# Side-chain swaps in a minibinder against a BsuPI domain protein

The target was the intracellular proteinase inhibitor BsuPI domain-containing protein from Eubacteriales.

Target sequence: MKRTKIYVIIVIAALFLTACYQNPVSQEAENTEYQVFLAEDKNFKVKTFINKLQFTENEEINIYSTIEYIGDEDSINIWSGEPYFHHIIFSGEEYFNESLTLDLLKETVLKKGEIYTIPFSKSGGYSADDPKAEFWKQYYSEKELKLPKGKYSFIASTAFSLDEEQKQRVELKTEFTVKVNE

Starting binder sequence: MRSPRERREVRRIAREMVENGGVFAARLRSGSTYYFPYLDPIRDPDSEVALALAATIYRKIEALQ

Here is the predicted structure of the unmutated complex.
């Protein structure tokens, strides 16, 4: 239990966060067959898109999220480390993606009705002593997401507050299971 | 997080991330090596992003000890 408090490690995200503010139209045009998961509160709508929920070991998994401010103002300021959104993948206690939050405090402006895309990127680490160290070396050498046979929990969640003091945390997440067959 | 020693170690990590391209290898006190891969290359070790990532790696290394 004590380790679940610090379960989130991020993608090196500055280049991707810049991309999140750019036009994502071409990637969304491809996802008419994607599965979509929604989480929403008064101020935010979060969606996570994944191409399938069942894969084979050699199939590429395509996943991304979007966030939209839907509240009453013209825009909202949010406060976070970098990035302000996390993707987590695990099976049992074994993490295949952990969000690494950069040690900084950043203010981000989200315009009402604008859709911001958060791409997936691998993040994590491994010990040389891990019996699976050779697997992890290859896994992290490849940008494409492919998983070995198993059952996985996918969690995509906000990681920001509405205030600089980090007291008004926004906790929206999508959560679903992915099965990978031989 | 801000001791002179920490700042020196963070700057060292950031420079090594640029030089090593794609992975930082940390030698732990146990003698084990822990790898921190980062798929997008870092080109400027003095950038805010590089220093923030290096600081995060430093804290992760301390937690692994």
């Amino acid at each position: 239990m004590k380790r679940t408090k610090i379960y989130v490690i991020i993608v090196i995200a500055a280049l991707f966060l810049t991309a999140c503010y750019q036009n994502p139209v071409s990637q969304e045009a491809e996802n008419t067959e994607y599965q979509v998961f929604l989480a929403e509160d008064k101020n935010f709508k979060v969606k996570t898109f994944i191409n399938k929920l069942q894969f084979t070991e050699n199939e590429e998994i395509n996943i991304y999220s979007t966030i939209e401010y839907i509240g009453d103002e013209d825009s909202i300021n949010i406060w976070s480390g970098e990035p302000y959104f996390h993707h987590i993948i695990f099976s049992g206690e074994e993490y295949f993606n952990e969000s690494l939050t950069l040690d900084l405090l950043k203010e981000t402006v989200l315009k009402k009705g604008e859709i911001y895309t958060i791409p997936f990127s691998k993040s994590g680490g491994y010990s040389a002593d891990d019996p699976k160290a050779e697997f992890w070396k290859q896994y992290y050498s490849e940008k494409e997401l492919k998983l070995p046979k198993g059952k996985y929990s996918f969690i995509a969640s906000t990681a920001f507050s509405l205030d600089e003091e980090q007291k008004q945390r926004v906790e929206l997440k999508t959560e679903f299971t992915v099965k990978v067959n031989e | 997080m801000r001791s002179p020693r920490e700042r020196r170690e963070v700057r060292r990590i950031a420079r090594e991330m640029v030089e090593n391209g794609g992975v930082f290898a940390a030698r732990l006190r146990s003698g084990s090596t822990y790898y921190f891969p980062y798929l997008d290359p870092i080109r400027d070790p003095d950038s805010e992003v590089a220093l923030a990532l290096a600081a995060t790696i430093y804290r992760k290394i301390e937690a692994l000890q």

Every structure and outcome here came from computational prediction rather than from an experiment.

## Serine in place of Val49

For the variant with serine in place of the binder's Val49, predicted binding stayed about the same. On the binder's second helix, valine had only grazed the target's Ile12 and Leu102, and serine still grazed Leu102. Such marginal packing may have left little to lose. The starting design remained the running best.

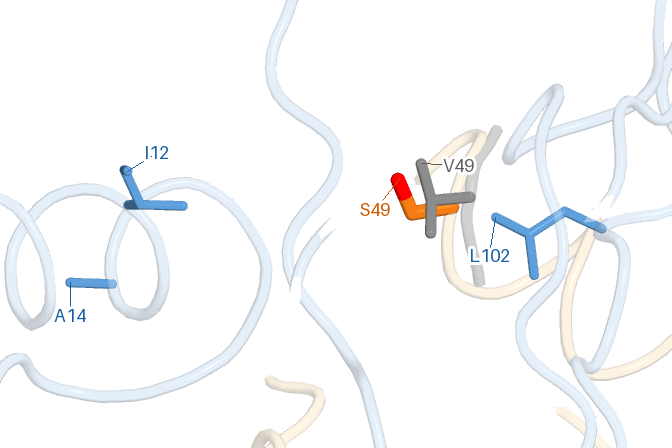
Serine (orange) in place of the binder's Val49 (gray), with target residues Ile12, Ala14 and Leu102 in blue. The close-ups each come from a single predicted structure, whose polar contacts are dashed; the description keeps to bonds found in a majority of the models.

## Alanine in place of Tyr35

The mutant with alanine in place of Tyr35 showed greatly diminished binding in the prediction. From the binder's second strand, tyrosine had made a backbone-to-backbone hydrogen bond with the target's Tyr126 and packed against that residue and Ala128. The variant could not be placed confidently and was dropped. Alanine can form the same backbone bond, so the missing ring was the likely cause.

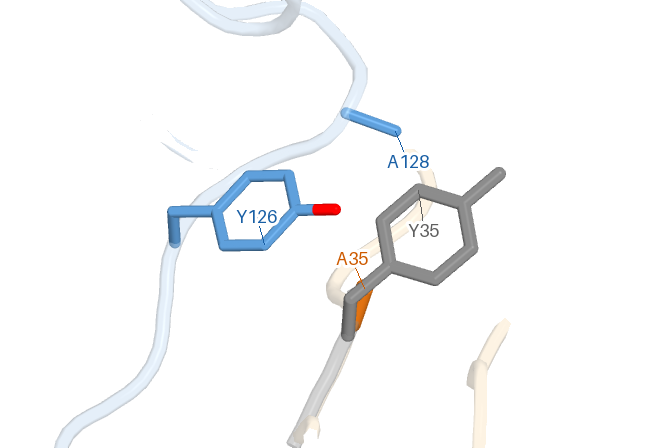
Alanine in place of Tyr35, with target residues Tyr126 and Ala128.

## Arginine in place of Tyr34, glutamate in place of Val49

Predicted affinity with arginine in place of Tyr34 and glutamate in place of Val49 turned out far lower. The strand's Tyr34 had lain along the target's Gly125, Tyr126 and Ser127, hydrogen bonding to the Gly125 backbone, while Val49 had hardly reached the target. No reliable arrangement emerged, and neither swap was kept. Losing the flat ring was a plausible cause, but the new charge on the helix could also have hurt.

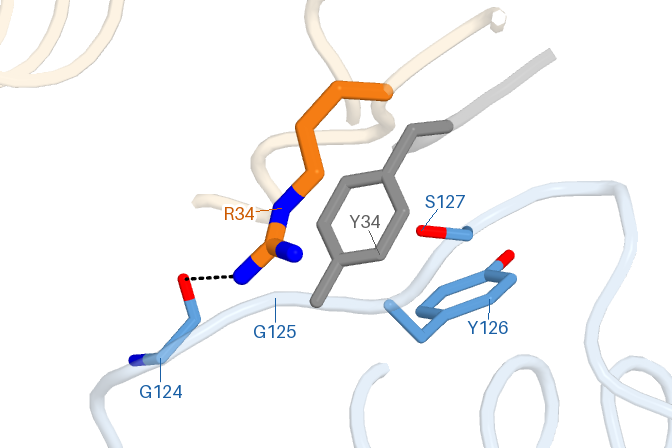
Arginine in place of Tyr34, with target residues Gly124 through Ser127.

## Tyrosine in place of Glu48, histidine in place of Lys60

With tyrosine in place of Glu48 and histidine in place of Lys60, modelled binding weakened. Both sat on the second helix. Tyrosine packed against the target's Leu104, which glutamate had only brushed, and neither residue at position 60 held a steady contact. The binder's Pro37 also gained packing against the target's Tyr126. These gains did not explain the decline, and the pair was discarded.

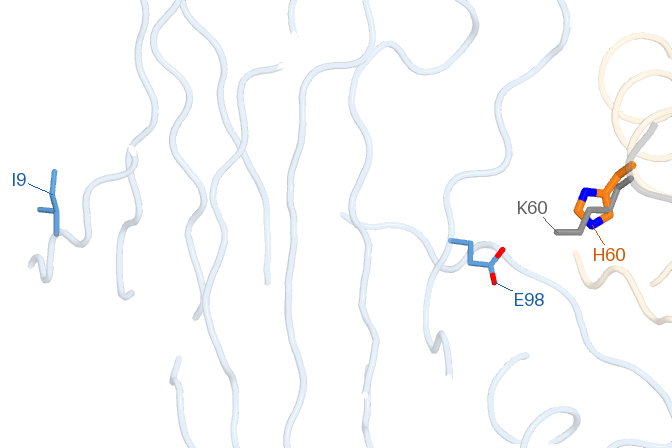
Histidine in place of Lys60, with target residues Ile9 and Glu98.

## Tryptophan in place of Tyr35, isoleucine in place of Leu53

For the variant with tryptophan in place of Tyr35 and isoleucine in place of Leu53, binding was predicted to deteriorate sharply. Tyrosine had rested against the target's Tyr126 and Ala128, and the helix's leucine against the target's Ile12 and Leu102. The new complex was too uncertain to interpret and was set aside. Tryptophan is bulkier, and isoleucine branches close to the backbone, so either might have spoiled the fit.

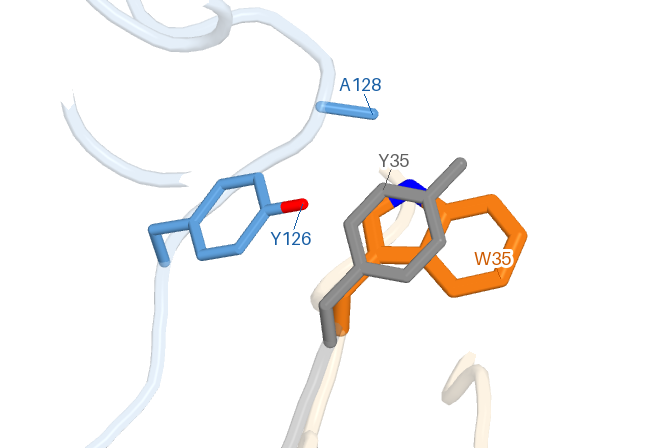
Tryptophan in place of Tyr35, with target residues Tyr126 and Ala128.

## Histidine in place of Pro37, lysine in place of Arg59

The mutant with histidine in place of Pro37 and lysine in place of Arg59 showed enhanced predicted binding and became the running best. Histidine kept proline's packing against the target's Tyr140, added Tyr126, and formed a backbone-to-backbone hydrogen bond with Gly124. On the helix, lysine retained the salt bridge to the target's Asp103 without arginine's packing. The binder's Asp40 also gained a hydrogen bond to the target's Ser121.

Proline lacks a backbone amide hydrogen, so replacing it plausibly extended the pairing between binder and target strands. Neither swap was tried alone, however, so the credit could not be divided.

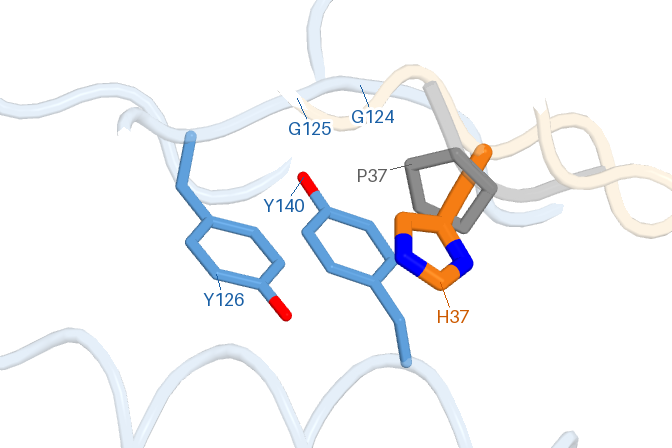
Histidine in place of Pro37, with target residues Gly124, Gly125, Tyr126 and Tyr140.

## Serine in place of Val49, alongside His37 and Lys59

Computed affinity with serine in place of Val49 came out higher, and the swap joined the running best. Valine had skimmed the target's Leu102, while serine skimmed both Leu102 and Glu82. The larger changes lay elsewhere: the binder's Tyr38 gained packing against the target's Leu100, Leu102 and Ser123, although the binder's Asp40 lost its bond to the target's Ser121.

The same swap had been neutral in the starting design. Perhaps the smaller side chain let Tyr38 settle only once the preceding swaps were present.

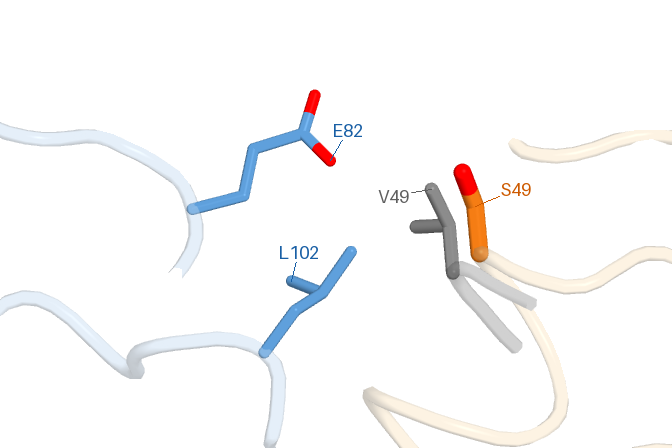
Serine in place of Val49, with target residues Glu82 and Leu102.

## Asparagine in place of Ser30

With asparagine in place of Ser30, predicted binding held roughly steady. Neither residue at this binder loop position made lasting contact with the target. The binder's nearby Ser32 lost its hydrogen bond to the target's Asp129, suggesting that this bond contributed little. The swap was not carried forward.

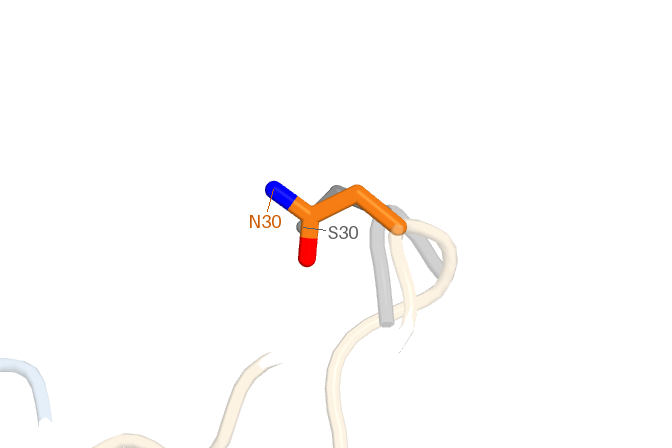
Asparagine in place of Ser30, with no target residue close enough to draw.

## Arginine in place of Ala63

For the variant with arginine in place of Ala63, modelled binding persisted essentially unchanged. Neither side chain engaged the target consistently from this late position in the second helix, so the added charge apparently found no partner. The running best kept alanine.

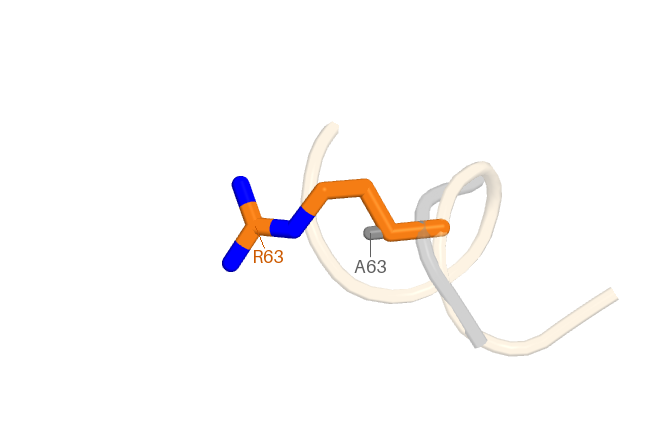
Arginine in place of Ala63, with no target residue near enough to show.

## Glycine in place of Phe36

The mutant with glycine in place of Phe36 had severely diminished predicted binding and was dropped. Both residues made only glancing contact with the target's Gly124 and Gly125. Yet their strand neighbours Tyr34, His37 and Tyr38 lost packing against the target's Ser127, Tyr126 and Leu102, respectively. New packing from the binder's Thr56 to the target's Leu100 and a salt bridge from the binder's Lys60 to the target's Glu98 did not compensate. Phenylalanine probably braced the strand, which flexible glycine would do poorly.

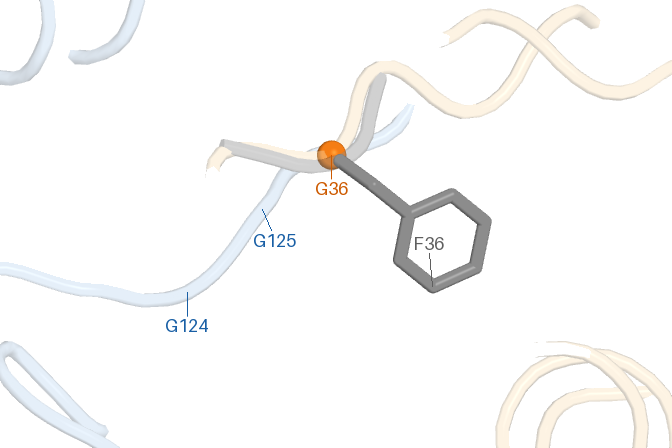
Glycine in place of Phe36, with target residues Gly124 and Gly125.

## Leucine in place of Tyr35, isoleucine in place of Leu39

Expected affinity with leucine in place of Tyr35 and isoleucine in place of Leu39 was far lower, and neither swap was retained. Leucine at position 35 preserved the backbone bond to the target's Tyr126 and the packing against Tyr126 and Ala128. In the binder's following loop, Leu39 had bonded backbone to backbone with the target's Lys122 and packed against Lys122 and Lys143, whereas isoleucine merely brushed Ser121 and Lys122. The contacts pointed toward position 39, but losing the aromatic ring could also have mattered.

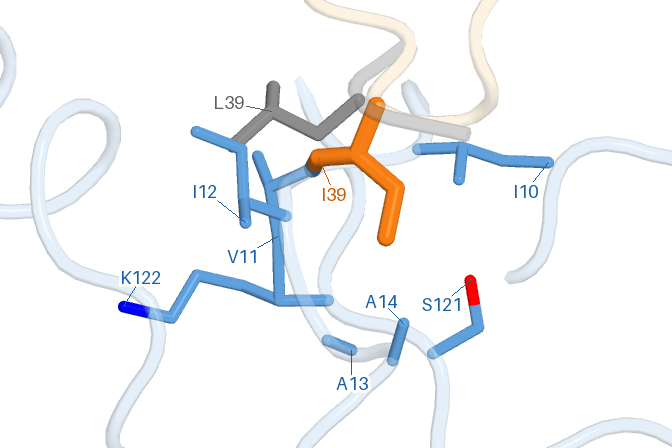
Isoleucine in place of Leu39, with the old binder laid onto the new pose and target residues including Ile12, Ser121 and Lys122.

## Alanine in place of Leu53

With alanine in place of Leu53, computed binding weakened greatly. Leucine had reached from the helix to the target's Leu100 and Leu102, but alanine scarcely met Leu102. Although the binder's Thr56 gained packing against the target's Leu100, Tyr38 and Leu39 lost theirs against the target's Leu102 and Lys143, respectively. The binder's Ala52 also lost its backbone bond to the target's Asp103. Leu53 seemed to anchor a wider hydrophobic patch, and it stayed.

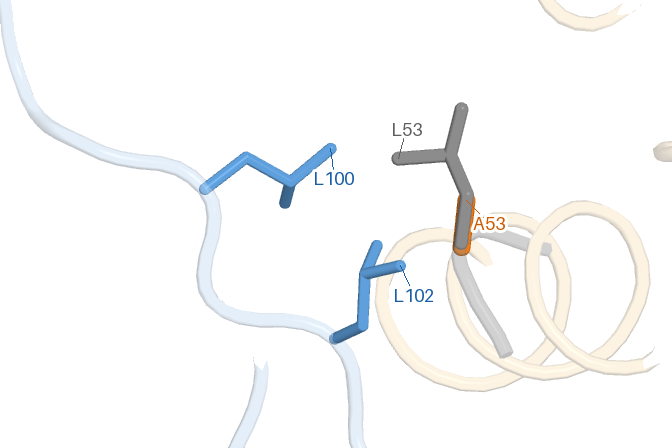
Alanine in place of Leu53, with target residues Leu100 and Leu102.

## Methionine in place of Leu53

For the variant with methionine in place of Leu53, binding was predicted to deteriorate. Methionine packed against the target's Leu102 but no longer Leu100. The binder's Tyr38 and Leu39 lost packing against the target's Ser123 and Lys143, respectively, while its Asp40 and Thr56 picked up the target's Ser121 and Leu100. Hydrophobic bulk apparently made methionine less costly than alanine, but leucine's branched shape seemed to fit better and was kept.

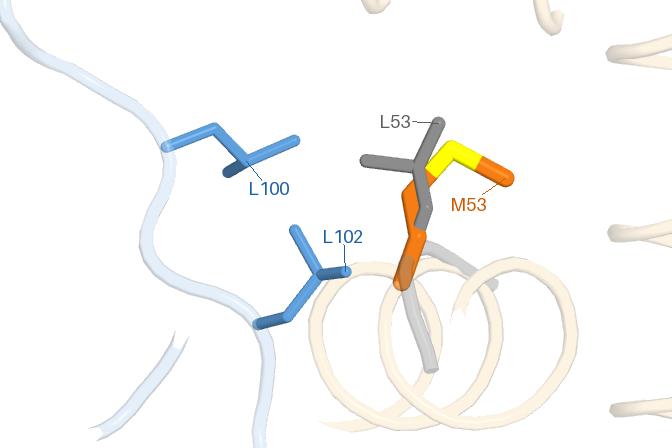
Methionine in place of Leu53, with target residues Leu100 and Leu102.

## Lysine in place of Ala55

The mutant with lysine in place of Ala55 showed enhanced binding in the model and became the running best. From the second helix, alanine had hardly reached the target's Asp103, whereas lysine packed against it. The longer side chain probably helped, and its positive charge may have suited the acidic neighbour, although no new salt bridge appeared.

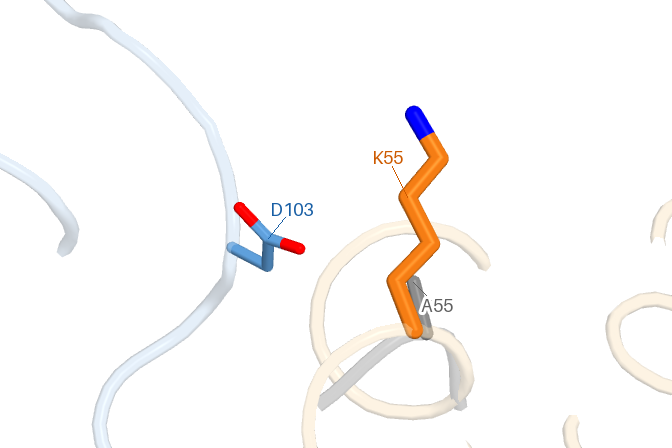
Lysine in place of Ala55, with target residue Asp103.

## Tyrosine in place of Leu39

Predicted affinity with tyrosine in place of Leu39 turned out much lower. Tyrosine kept the backbone bond and packing with the target's Lys122, but traded packing against the target's Tyr140 for a hydrogen bond to its backbone. The binder's adjacent Tyr38 lost its packing against the target's Leu102 and Ser123. The larger ring may have shifted the loop and unseated that neighbour, and the swap was rejected.

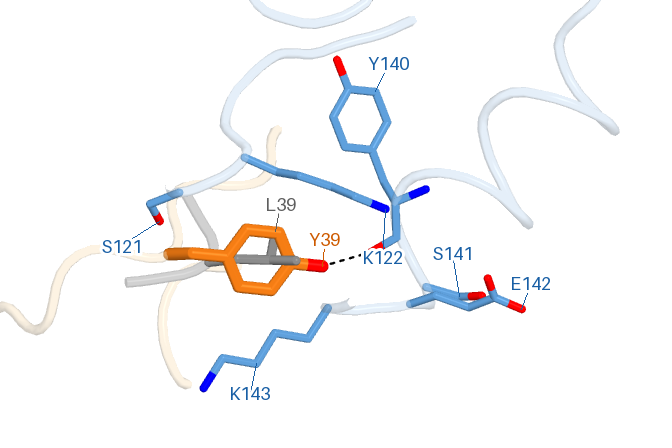
Tyrosine in place of Leu39, with target residues including Lys122, Tyr140 and Lys143.

## The final design and what the target wanted

The best design overall carried histidine in place of Pro37, serine in place of Val49, lysine in place of Ala55 and lysine in place of Arg59. Its interface was confidently modelled, and its predicted binding was far better than the starting design's.

Final binder sequence: MRSPRERREVRRIAREMVENGGVFAARLRSGSTYYFHYLDPIRDPDSESALALAKTIYKKIEALQ

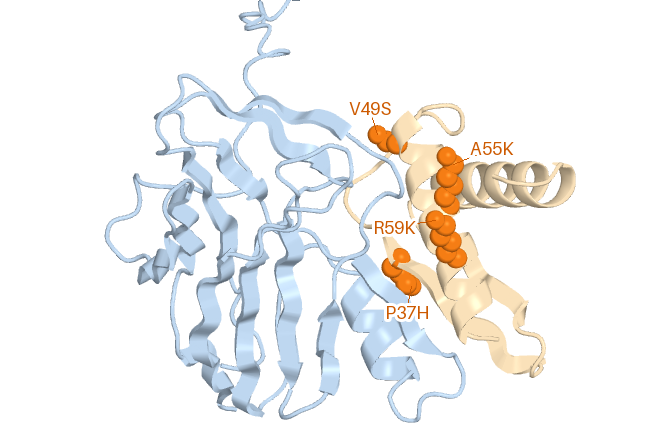
The whole final complex, with the target pale blue, the binder pale orange and side chains that differ from the start as orange spheres.

The predictions favored a binder strand and loop whose Thr33, Tyr35, His37 and Leu39 paired with the target's backbone at Ala128, Tyr126, Gly124 and Lys122. The better designs kept aromatic rings at binder positions 34, 35, 36 and 38, although only positions 35 and 36 were tested alone. Leucine was preferred at 39, and histidine at 37 helped in combination with lysine at 59.

On the binder's helix, the predictions favored leucine at 53 against the target's Leu102, with Ala52 and Thr56 bonding to the nearby target backbone and lysines at 55 and 59 around the target's Asp103. Serine at binder position 49 helped only after positions 37 and 59 had changed, while swaps away from the interface at 30 and 63 offered little.

They disfavored trimming the binder's Tyr35 to alanine, putting glycine at 36, enlarging Leu39 to tyrosine, and shrinking or reshaping Leu53. Added contacts did not reliably improve predicted binding, and a residue with little target contact of its own, such as Phe36, could still be costly to replace.